# Shaping an antibody against cytochrome c-556

The surface this antibody Fv covers on cytochrome c-556, from *Agrobacterium fabrum*, combines an exposed loop with neighbouring helices. It mixes acidic side chains with hydrophobic ones.

Target sequence: AGEVEKREGMMKQIGGSMGALAAISKGEKPFDAAAVKAAVTTISTNAKAFPDQFPVGSETGSAAAPAIWENFDDFKAKAAKLGTDADAVLANLPTDQAGVATAMKTLGADCGTCHQTYRLKK

Starting antibody: VH: QVQLVQSGAEVKKPGASVKVSCKASGYIFTKHKINWMRQAPGQGLEWMGWINPSDGGTTYADKFQGRVTFTLDTSISTAYMELSRLRSDDTAVYYCAREYRSQKPFAYWGQGTLVTVSS VL: DVVMTQSPLSLPVTLGQPASISCRSSQSLLDSSGKNYLHWYLQKPGQSPQLLIYLASKRVSGVPDRFSGSGSGTDFTLKISRVEAEDVGVYYCMQYGQNRATFGQGTKLEIK

The predicted pose of the binder on its target:
């Protein structure tokens, strides 16, 4: 109960943060170190907490693939990789638009790898 | 929703066999093991073993080895437990339960099947 | 086989008061990845067992947060912070190491 809404909200927070980074990397918004730090922090925090929102019994009524509960160790590892990669970006924050673009490639690949296996469209 | 529905109560004489069915629905039957437990009147839960519908593999608790057989009919998503050479102390409620592969809890249980063994 | 020992076996509790149930295994249940394969079930009168806590401390979706599990290795505890009438029943711990499961003897919780 409530886990579906919570994990959907976490994915929206991650997606919004990725969108903010994308806008900077494309030059649509000026480079802003504080905005980059805030976005990557949001990604790190939510990625690390994300698997906690998939307890046994929360499978029903959601876009989450049953494979998550079948392969939970791999699911956790993929979420942890996004968190770890976000932390590495925080430890060495980009100082310009090109640096943000580099960070986006890494973080975006982590998102895609997880979604390829664990997201259903409903 | 995930459901496990078991066959009805049985009354058997000592020396006979009983076969209890467990029909699964609401998930892909071959993805999860089915575990069997029993509970004698007024007693605790006792694990009997499991069957893996993906490959038919089984494990039996030592106490039941040689007397219990788990089988499947995957075409109707049903698992079976057969216990032979029944004794009066086999009187119990028998349960099936679905196991998660990686975390191994039994989250979904059948309603139980009472087997009474009496002369 | 791994032996699971619960205490107490009988637990009368005043409504609204805390309850604590201990479960001890004869072998460590902690695997190399840091998981403890220890699960807690409640069997209410006349019902099938229901899973409450898995991997020592994780609550099943919908289980009230007054239930908590803790412990690692060989010693585990289930706590109920404030017992309600609906909590009456028999609590079982179960280990699932090495593809084989073992239940504790059960703890009967009742309102006194």
């Amino acid at each position: 109960a409530g886990e579906v809404e919570k994990r959907e909200g976490m994915m929206k927070q991650i997606g919004g943060s990725m969108g903010a980074l994308a806008a900077i990397s494309k030059g649509e918004k000026p480079f802003d170190a504080a905005a980059v730090k805030a976005a990557v922090t949001t990604i790190s925090t939510n990625a690390k907490a994300f698997p906690d929102q998939f307890p046994v019994g929360s499978e029903t009524g959601s876009a989450a693939a049953p494979a998550i509960w079948e392969n939970f160790d791999d699911f956790k590892a993929k979420a942890a990789k996004l968190g770890t990669d976000a932390d590495a970006v925080l430890a060495n924050l980009p100082t310009d638009q090109a640096g943000v673009a580099t960070a986006m490639k890494t973080l975006g690949a982590d998102c895609g790898t997880c979604h390829q296996t664990y997201r259903l469209k409903k | 929703q995930v459901q496990l529905v078991q066959s009805g109560a049985e009354v058997k004489k000592p020396g006979a066999s009983v076969k209890v069915s467990c029909k699964a629905s609401g998930y892909i039957f071959t993805k999860h093991k089915i575990n069997w437990m029993r509970q004698a009147p007024g007693q605790g839960l006792e694990w009997m073993g499991w069957i893996n519908p993906s490959d038919g593999g089984t494990t039996y608790a030592d106490k039941f080895q040689g007397r219990v057989t788990f089988t499947l009919d995957t075409s109707i998503s049903t698992a079976y437990m057969e216990l032979s050479r029944l004794r009066s102390d086999d009187t119990a409620v028998y349960y099936c339960a679905r196991e998660y592969r990686s975390q191994k809890p039994f989250a979904y249980w059948g309603q139980g099947t009472l087997v009474t063994v009496s002369s | 086989d791994v032996v699971m020992t619960q205490s107490p076996l009988s637990l009368p509790v005043t409504l609204g008061q805390p309850a604590s149930i201990s479960c001890r295994s004869s072998q460590s249940l902690l695997d190399s990845s840091g998981k403890n394969y220890l699960h807690w079930y409640l069997q209410k009168p006349g019902q099938s067992p229901q899973l409450l806590i898995y991997l020592a401390s994780k609550r099943v979706s919908g289980v009230p947060d007054r239930f908590s599990g803790s412990g690692s290795g060989t010693d585990f505890t289930l706590k109920i912070s404030r017992v309600e009438a609906e909590d009456v029943g028999v609590y079982y711990c179960m280990q699932y190491g090495q593809n084989r499961a073992t239940f504790g003897q059960g703890t009967k919780l009742e309102i006194k």

All structures and outcomes here are computed, so experiments might tell a different story. Numbering is sequential along each chain. Antibody residues are marked VH or VL, and other numbered residues belong to the target. Each design makes one swap in the template, the best design so far.

## VL serine 61 to histidine

The starting antibody has no reliable placement, so this CDR-L2 serine's contacts are unknown. What does histidine do?

Result: Predicted binding is reduced. The placement stays uncertain, leaving no contacts to explain why.

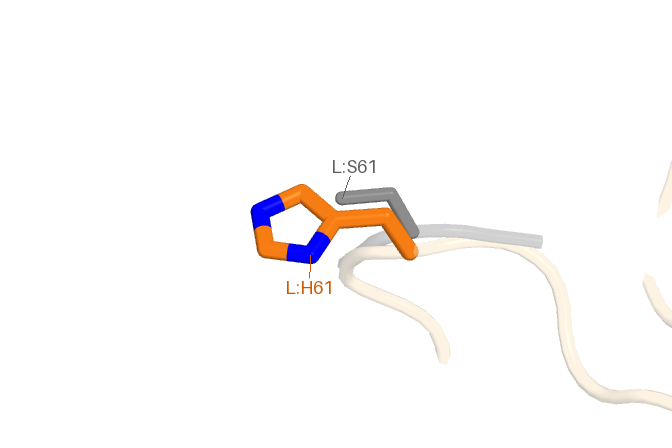
VL serine 61 (gray, overlaid on the new pose) to histidine (orange), with no target residue near enough to appear in blue. Dashes in these pictures mark polar contacts in a single prediction; the text follows the consensus of the predictions, so the two can differ.

## VH tyrosine 100 to asparagine

This CDR-H3 tyrosine also has no known partners. Does a smaller amide change anything?

Result: Predicted binding is essentially unchanged, and the template stays. Asparagine only grazes Val56.

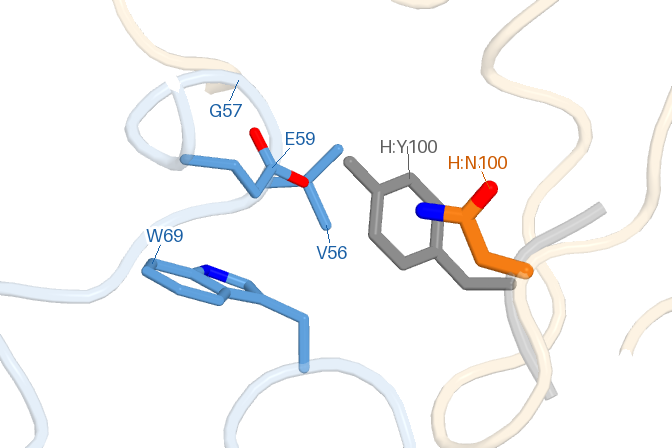
VH tyrosine 100 to asparagine, with target Val56, Gly57, Glu59 and Trp69.

## VH alanine 107 to tyrosine

What happens when this CDR-H3 alanine, its contacts likewise undefined, gains an aromatic ring?

Result: Computed binding goes up, and this design becomes the template. Tyrosine lies against Val56 and Gly57, where glycine's lack of a side chain probably lets the ring approach closely.

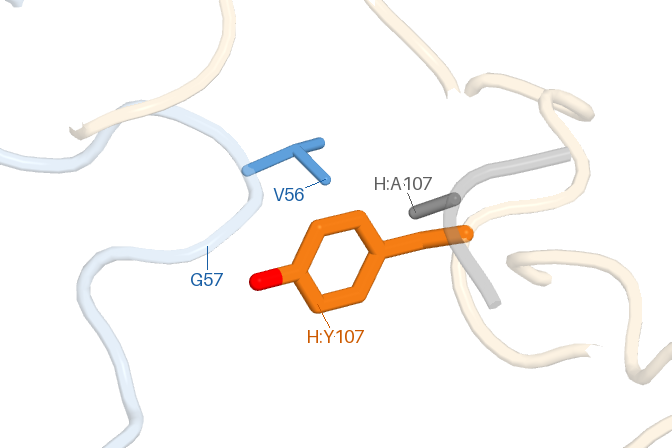
VH alanine 107 to tyrosine, with target Val56 and Gly57.

## VH proline 105 to leucine

This CDR-H3 proline just brushes Val56. How does leucine compare?

Result: Predicted binding is improved, and the swap is kept. Leucine rests against Val56, probably burying more of that hydrophobic side chain. VL Lys58 also loses a potentially repulsive approach to Lys76.

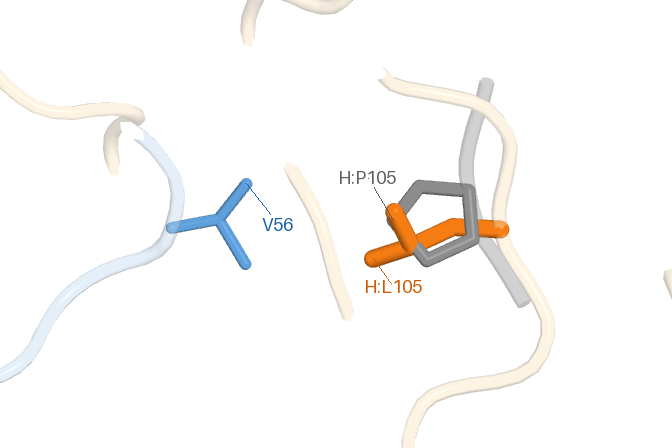
VH proline 105 to leucine, beside target Val56.

## VH arginine 101 to tyrosine

This CDR-H3 arginine hydrogen-bonds to Asn71 and the Glu70 backbone. What if tyrosine takes its place?

Result: Computed binding holds about level, so arginine stays. Tyrosine hardly reaches either residue, suggesting that those bonds bring little net benefit.

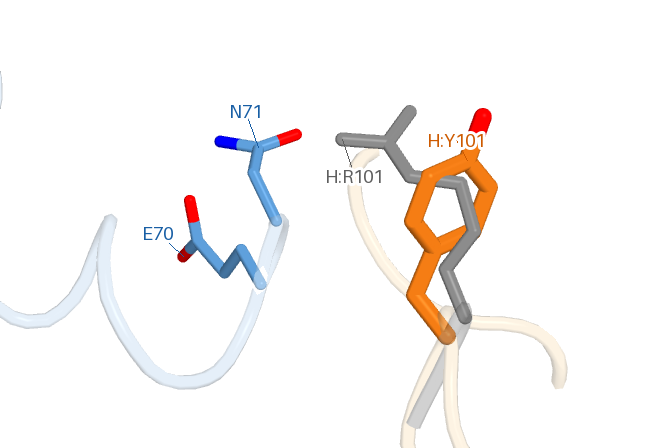
VH arginine 101 to tyrosine, with target Glu70 and Asn71.

## VH serine 102 to tyrosine

This CDR-H3 serine touches Phe72 and hydrogen-bonds to the backbones of Phe72 and Asp73. How does a ring fare here?

Result: The template stands, with predicted binding about unchanged. Tyrosine contacts both residues and hydrogen-bonds to Lys76, perhaps offsetting the loss of the backbone bonds and of the salt bridge from VL Lys35 to Asp73.

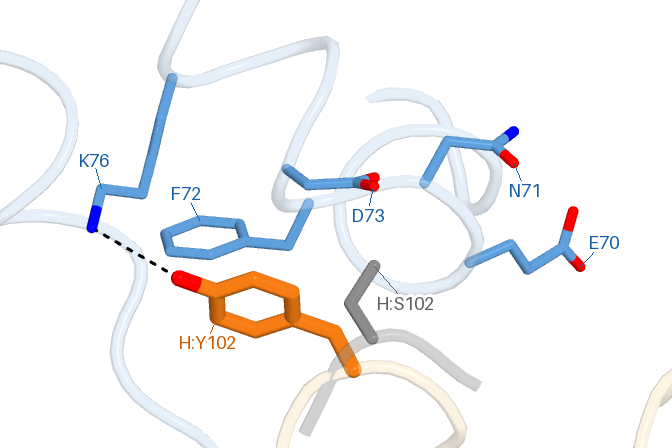
VH serine 102 to tyrosine, near target Phe72, Asp73 and Lys76.

## VL serine 61 to valine

In the template, this serine hydrogen-bonds to Glu3, touches Gly57 and Ser58, and shares a backbone hydrogen bond with Val56. What does valine do?

Result: Computed binding goes down. Valine keeps the loop contacts and adds Pro55, but cannot bond to Glu3. Since histidine also fares worse, the site probably prefers a small polar residue.

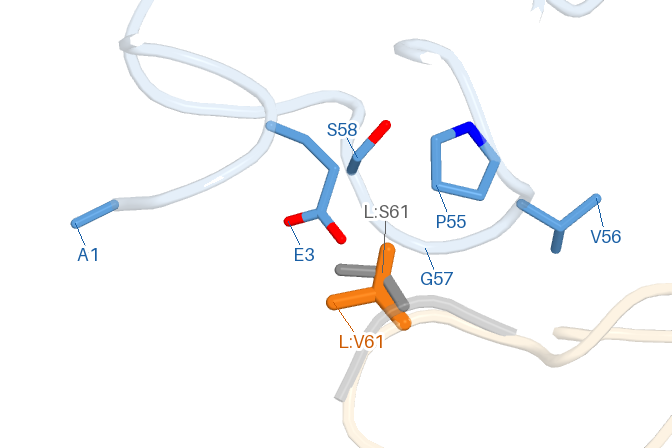
VL serine 61 to valine, near target Glu3 and Pro55 through Ser58.

## VL tyrosine 54 to tryptophan

This framework tyrosine presses against Val56 and hydrogen-bonds to its backbone. What comes of enlarging the ring?

Result: Predicted binding is reduced. Tryptophan touches Pro55 and Val56, but the extra contact apparently cannot replace the lost hydrogen bond. VH Ser102 also lets go of Phe72.

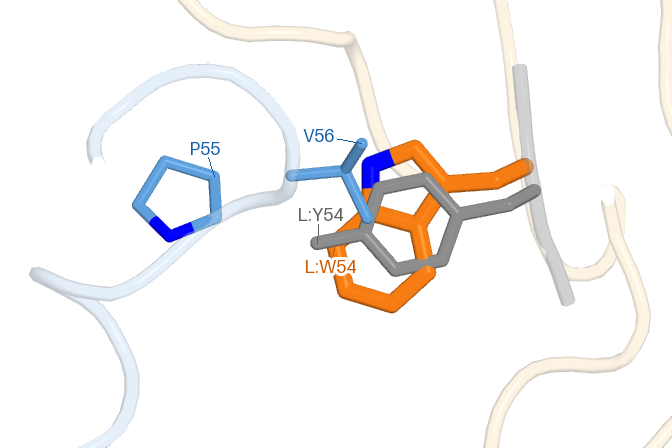
VL tyrosine 54 to tryptophan, with target Pro55 and Val56.

## VH tyrosine 100 to phenylalanine

This tyrosine now sits against Val56 and Trp69 and hydrogen-bonds to Glu59. What follows from removing its hydroxyl?

Result: Computed binding goes down. Phenylalanine touches all three residues without the bond, and VH Lys31 loses its salt bridge to Glu70. The hydroxyl probably matters once the antibody is seated, which could explain why asparagine is tolerated in the unsettled starting design.

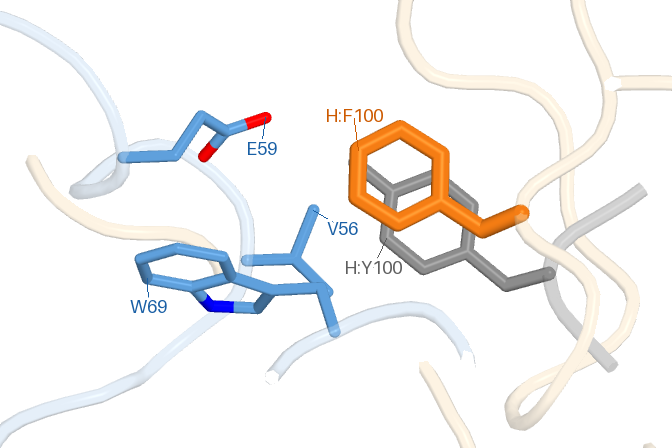
VH tyrosine 100 to phenylalanine, with target Val56, Glu59 and Trp69.

## VH glutamine 103 to valine

This CDR-H3 glutamine skims Val56, Trp69 and Phe72. Does a short, branched side chain make a difference?

Result: Predicted binding is roughly unchanged, and glutamine stays. Valine makes no lasting contact, so those glancing touches seem to contribute little.

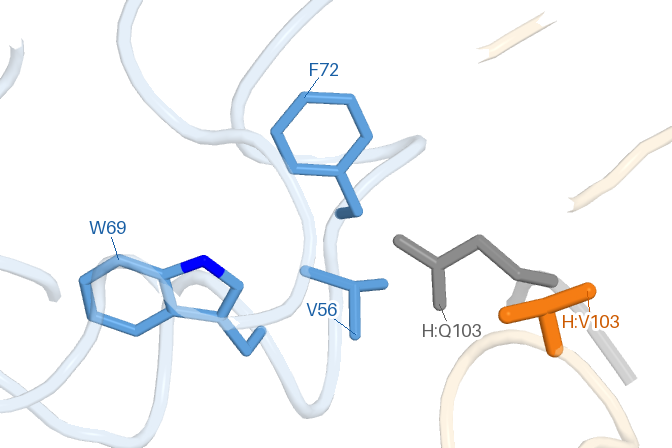
VH glutamine 103 to valine, with target Val56, Trp69 and Phe72.

## VH arginine 101 to proline

Arginine still bonds to Asn71 and the Glu70 backbone. How does proline fare in its place?

Result: Predicted binding is improved, giving a new template. Proline scarcely meets Trp69 and Glu70, but VH Ser102 now nestles against Asp73, and VH Gln103 against Phe72. Its constrained backbone may hold CDR-H3 in a shape that suits these neighbours.

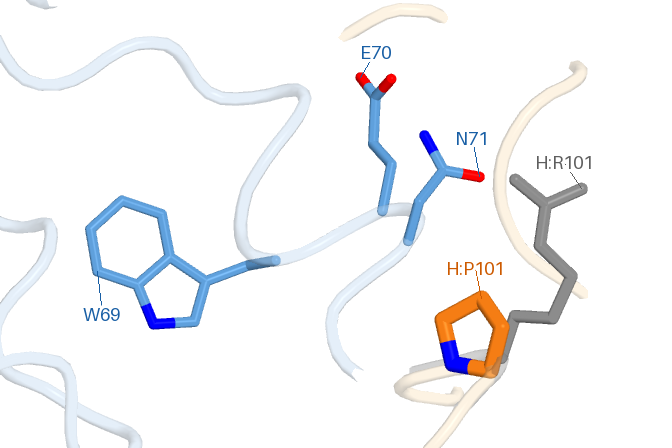
VH arginine 101 to proline, with target Trp69, Glu70 and Asn71.

## VL tyrosine 54 to valine

Tyrosine engages Val56 through both packing and a hydrogen bond to its backbone. What does a compact hydrophobic residue do?

Result: Computed binding goes down sharply. Valine still touches Val56, but the bond is gone. Taken with tryptophan, this suggests that both the ring's reach and its hydroxyl matter.

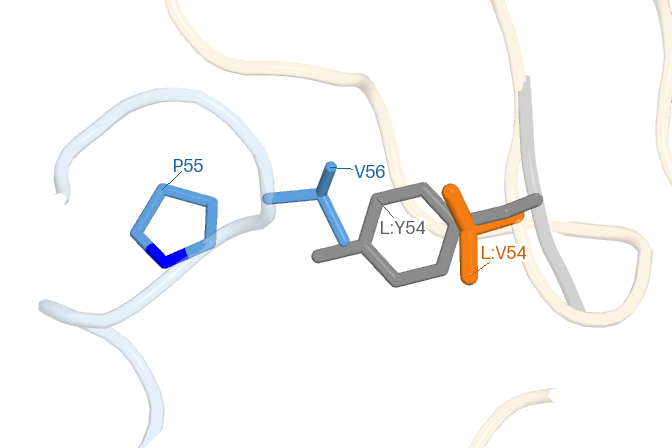
VL tyrosine 54 to valine, with target Pro55 and Val56.

## VH lysine 31 to asparagine

This CDR-H1 lysine now leans on Glu70 without a salt bridge. How does a neutral amide compare?

Result: Predicted binding is reduced, although asparagine touches Glu70 and hydrogen-bonds to it. The cause may be the missing positive charge beside an acidic patch, or the lost contacts of VH His32 with Glu70 and VH Ser102 with Asp73.

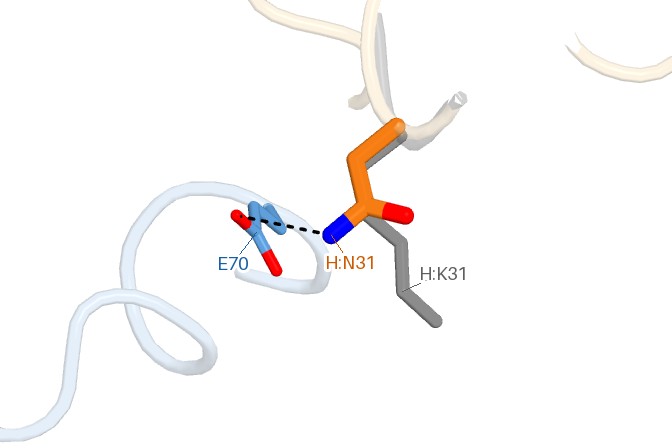
VH lysine 31 to asparagine, beside target Glu70.

## VH proline 101 to histidine

Proline makes only glancing contact with Trp69 and Glu70. What changes with histidine?

Result: Computed binding goes down. Histidine merely brushes Glu70, and VH Ser102 loses its hold on Asp73, consistent with proline shaping the loop.

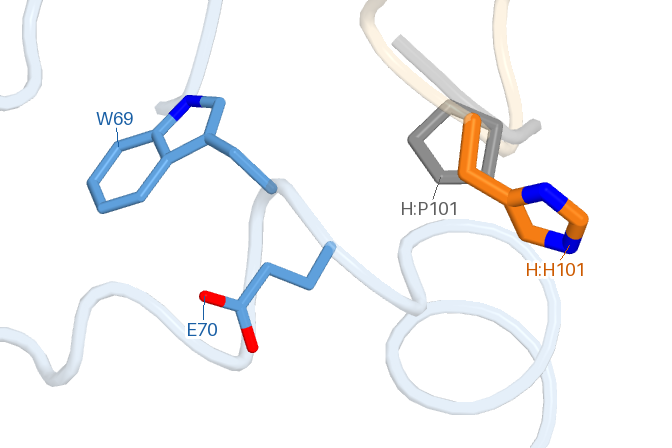
VH proline 101 to histidine, with target Trp69 and Glu70.

## VH isoleucine 28 to lysine

This CDR-H1 isoleucine just reaches Glu70. What does a positive charge do here?

Result: Predicted binding is about unchanged, so the template stays. Lysine finds no steady partner, probably because it sits too far out on the rim.

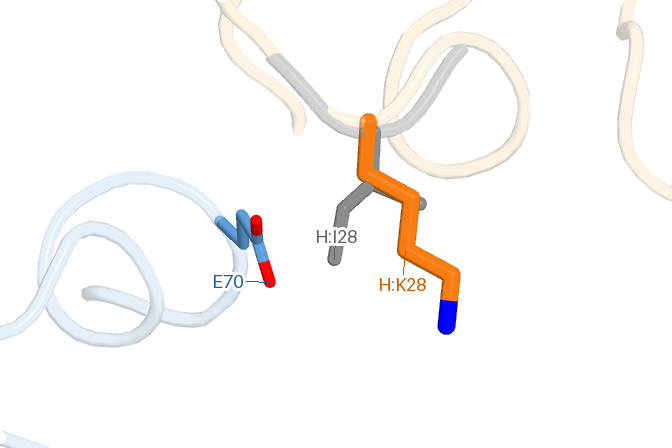
VH isoleucine 28 to lysine, with target Glu70.

## VH serine 102 to lysine

Serine now contacts Phe72 and Asp73 and bonds to both backbones. How does lysine fare beside that aspartate?

Result: Predicted binding is reduced. Lysine only skims Glu70, Asn71 and Phe72. Unlike tyrosine, it apparently offers little in exchange for the backbone bonds.

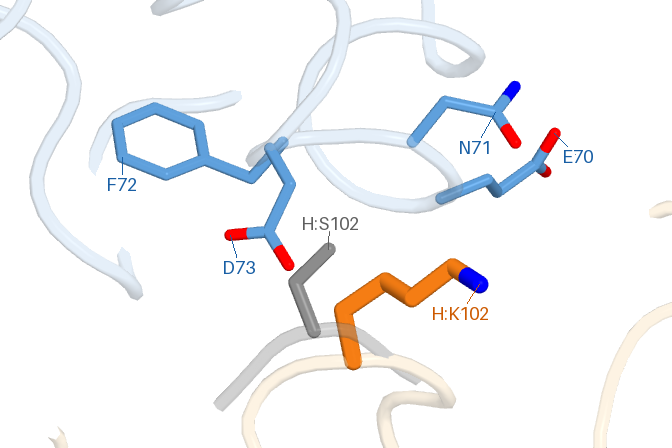
VH serine 102 to lysine, with target Glu70 through Asp73.

## VH leucine 105 to phenylalanine

Leucine rests against Val56. What does a larger hydrophobic side chain do?

Result: Computed binding goes down steeply. Phenylalanine still meets Val56, so that contact does not explain the drop. Its bulk may displace other residues, since VH Ser102 loses its bond to the Phe72 backbone.

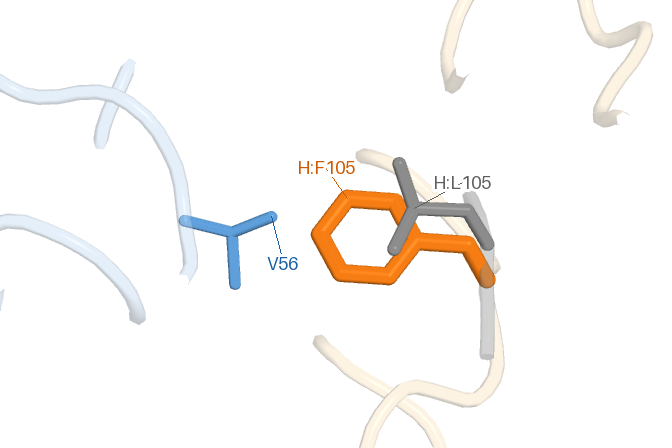
VH leucine 105 to phenylalanine, beside target Val56.

## What this target wants from a binder

The best design carries three VH swaps: alanine 107 to tyrosine, proline 105 to leucine and arginine 101 to proline. Its predicted binding is greatly improved over the start, with moderate confidence in the modelled interface.

Final sequence: VH: QVQLVQSGAEVKKPGASVKVSCKASGYIFTKHKINWMRQAPGQGLEWMGWINPSDGGTTYADKFQGRVTFTLDTSISTAYMELSRLRSDDTAVYYCAREYPSQKLFYYWGQGTLVTVSS VL: DVVMTQSPLSLPVTLGQPASISCRSSQSLLDSSGKNYLHWYLQKPGQSPQLLIYLASKRVSGVPDRFSGSGSGTDFTLKISRVEAEDVGVYYCMQYGQNRATFGQGTKLEIK

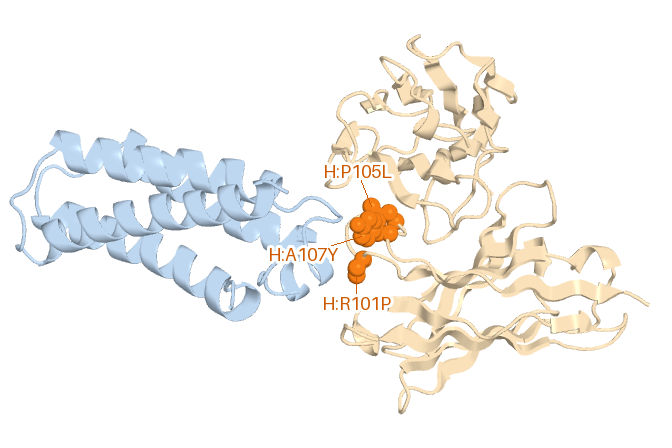
The final complex, with the target pale blue, the antibody pale orange and the swapped side chains as orange spheres.

The predictions favor surrounding Val56 with well-fitted hydrophobic groups: VH Tyr100, VH Leu105, VH Tyr107 and VL Tyr54. They also favor hydroxyls that reach polar partners, with VL Tyr54 bonding to the Val56 backbone, VH Tyr100 to Glu59 and VL Ser61 to Glu3.

Along the helical side, they favor proline at VH 101, apparently for loop shape, and a residue at VH 102 that engages Phe72 and Asp73, as serine or tyrosine does. Lysines complement the acids, with VH Lys31 beside Glu70 and VL Lys35, itself untested, paired with Asp73. VH 28 and VH 103 tolerate the swaps tried.

The largest predicted losses come from valine at VL 54 and phenylalanine at VH 105. Also disfavored are trading a bonded hydroxyl for hydrophobic contact alone and placing lysine at VH 102, despite the nearby acid.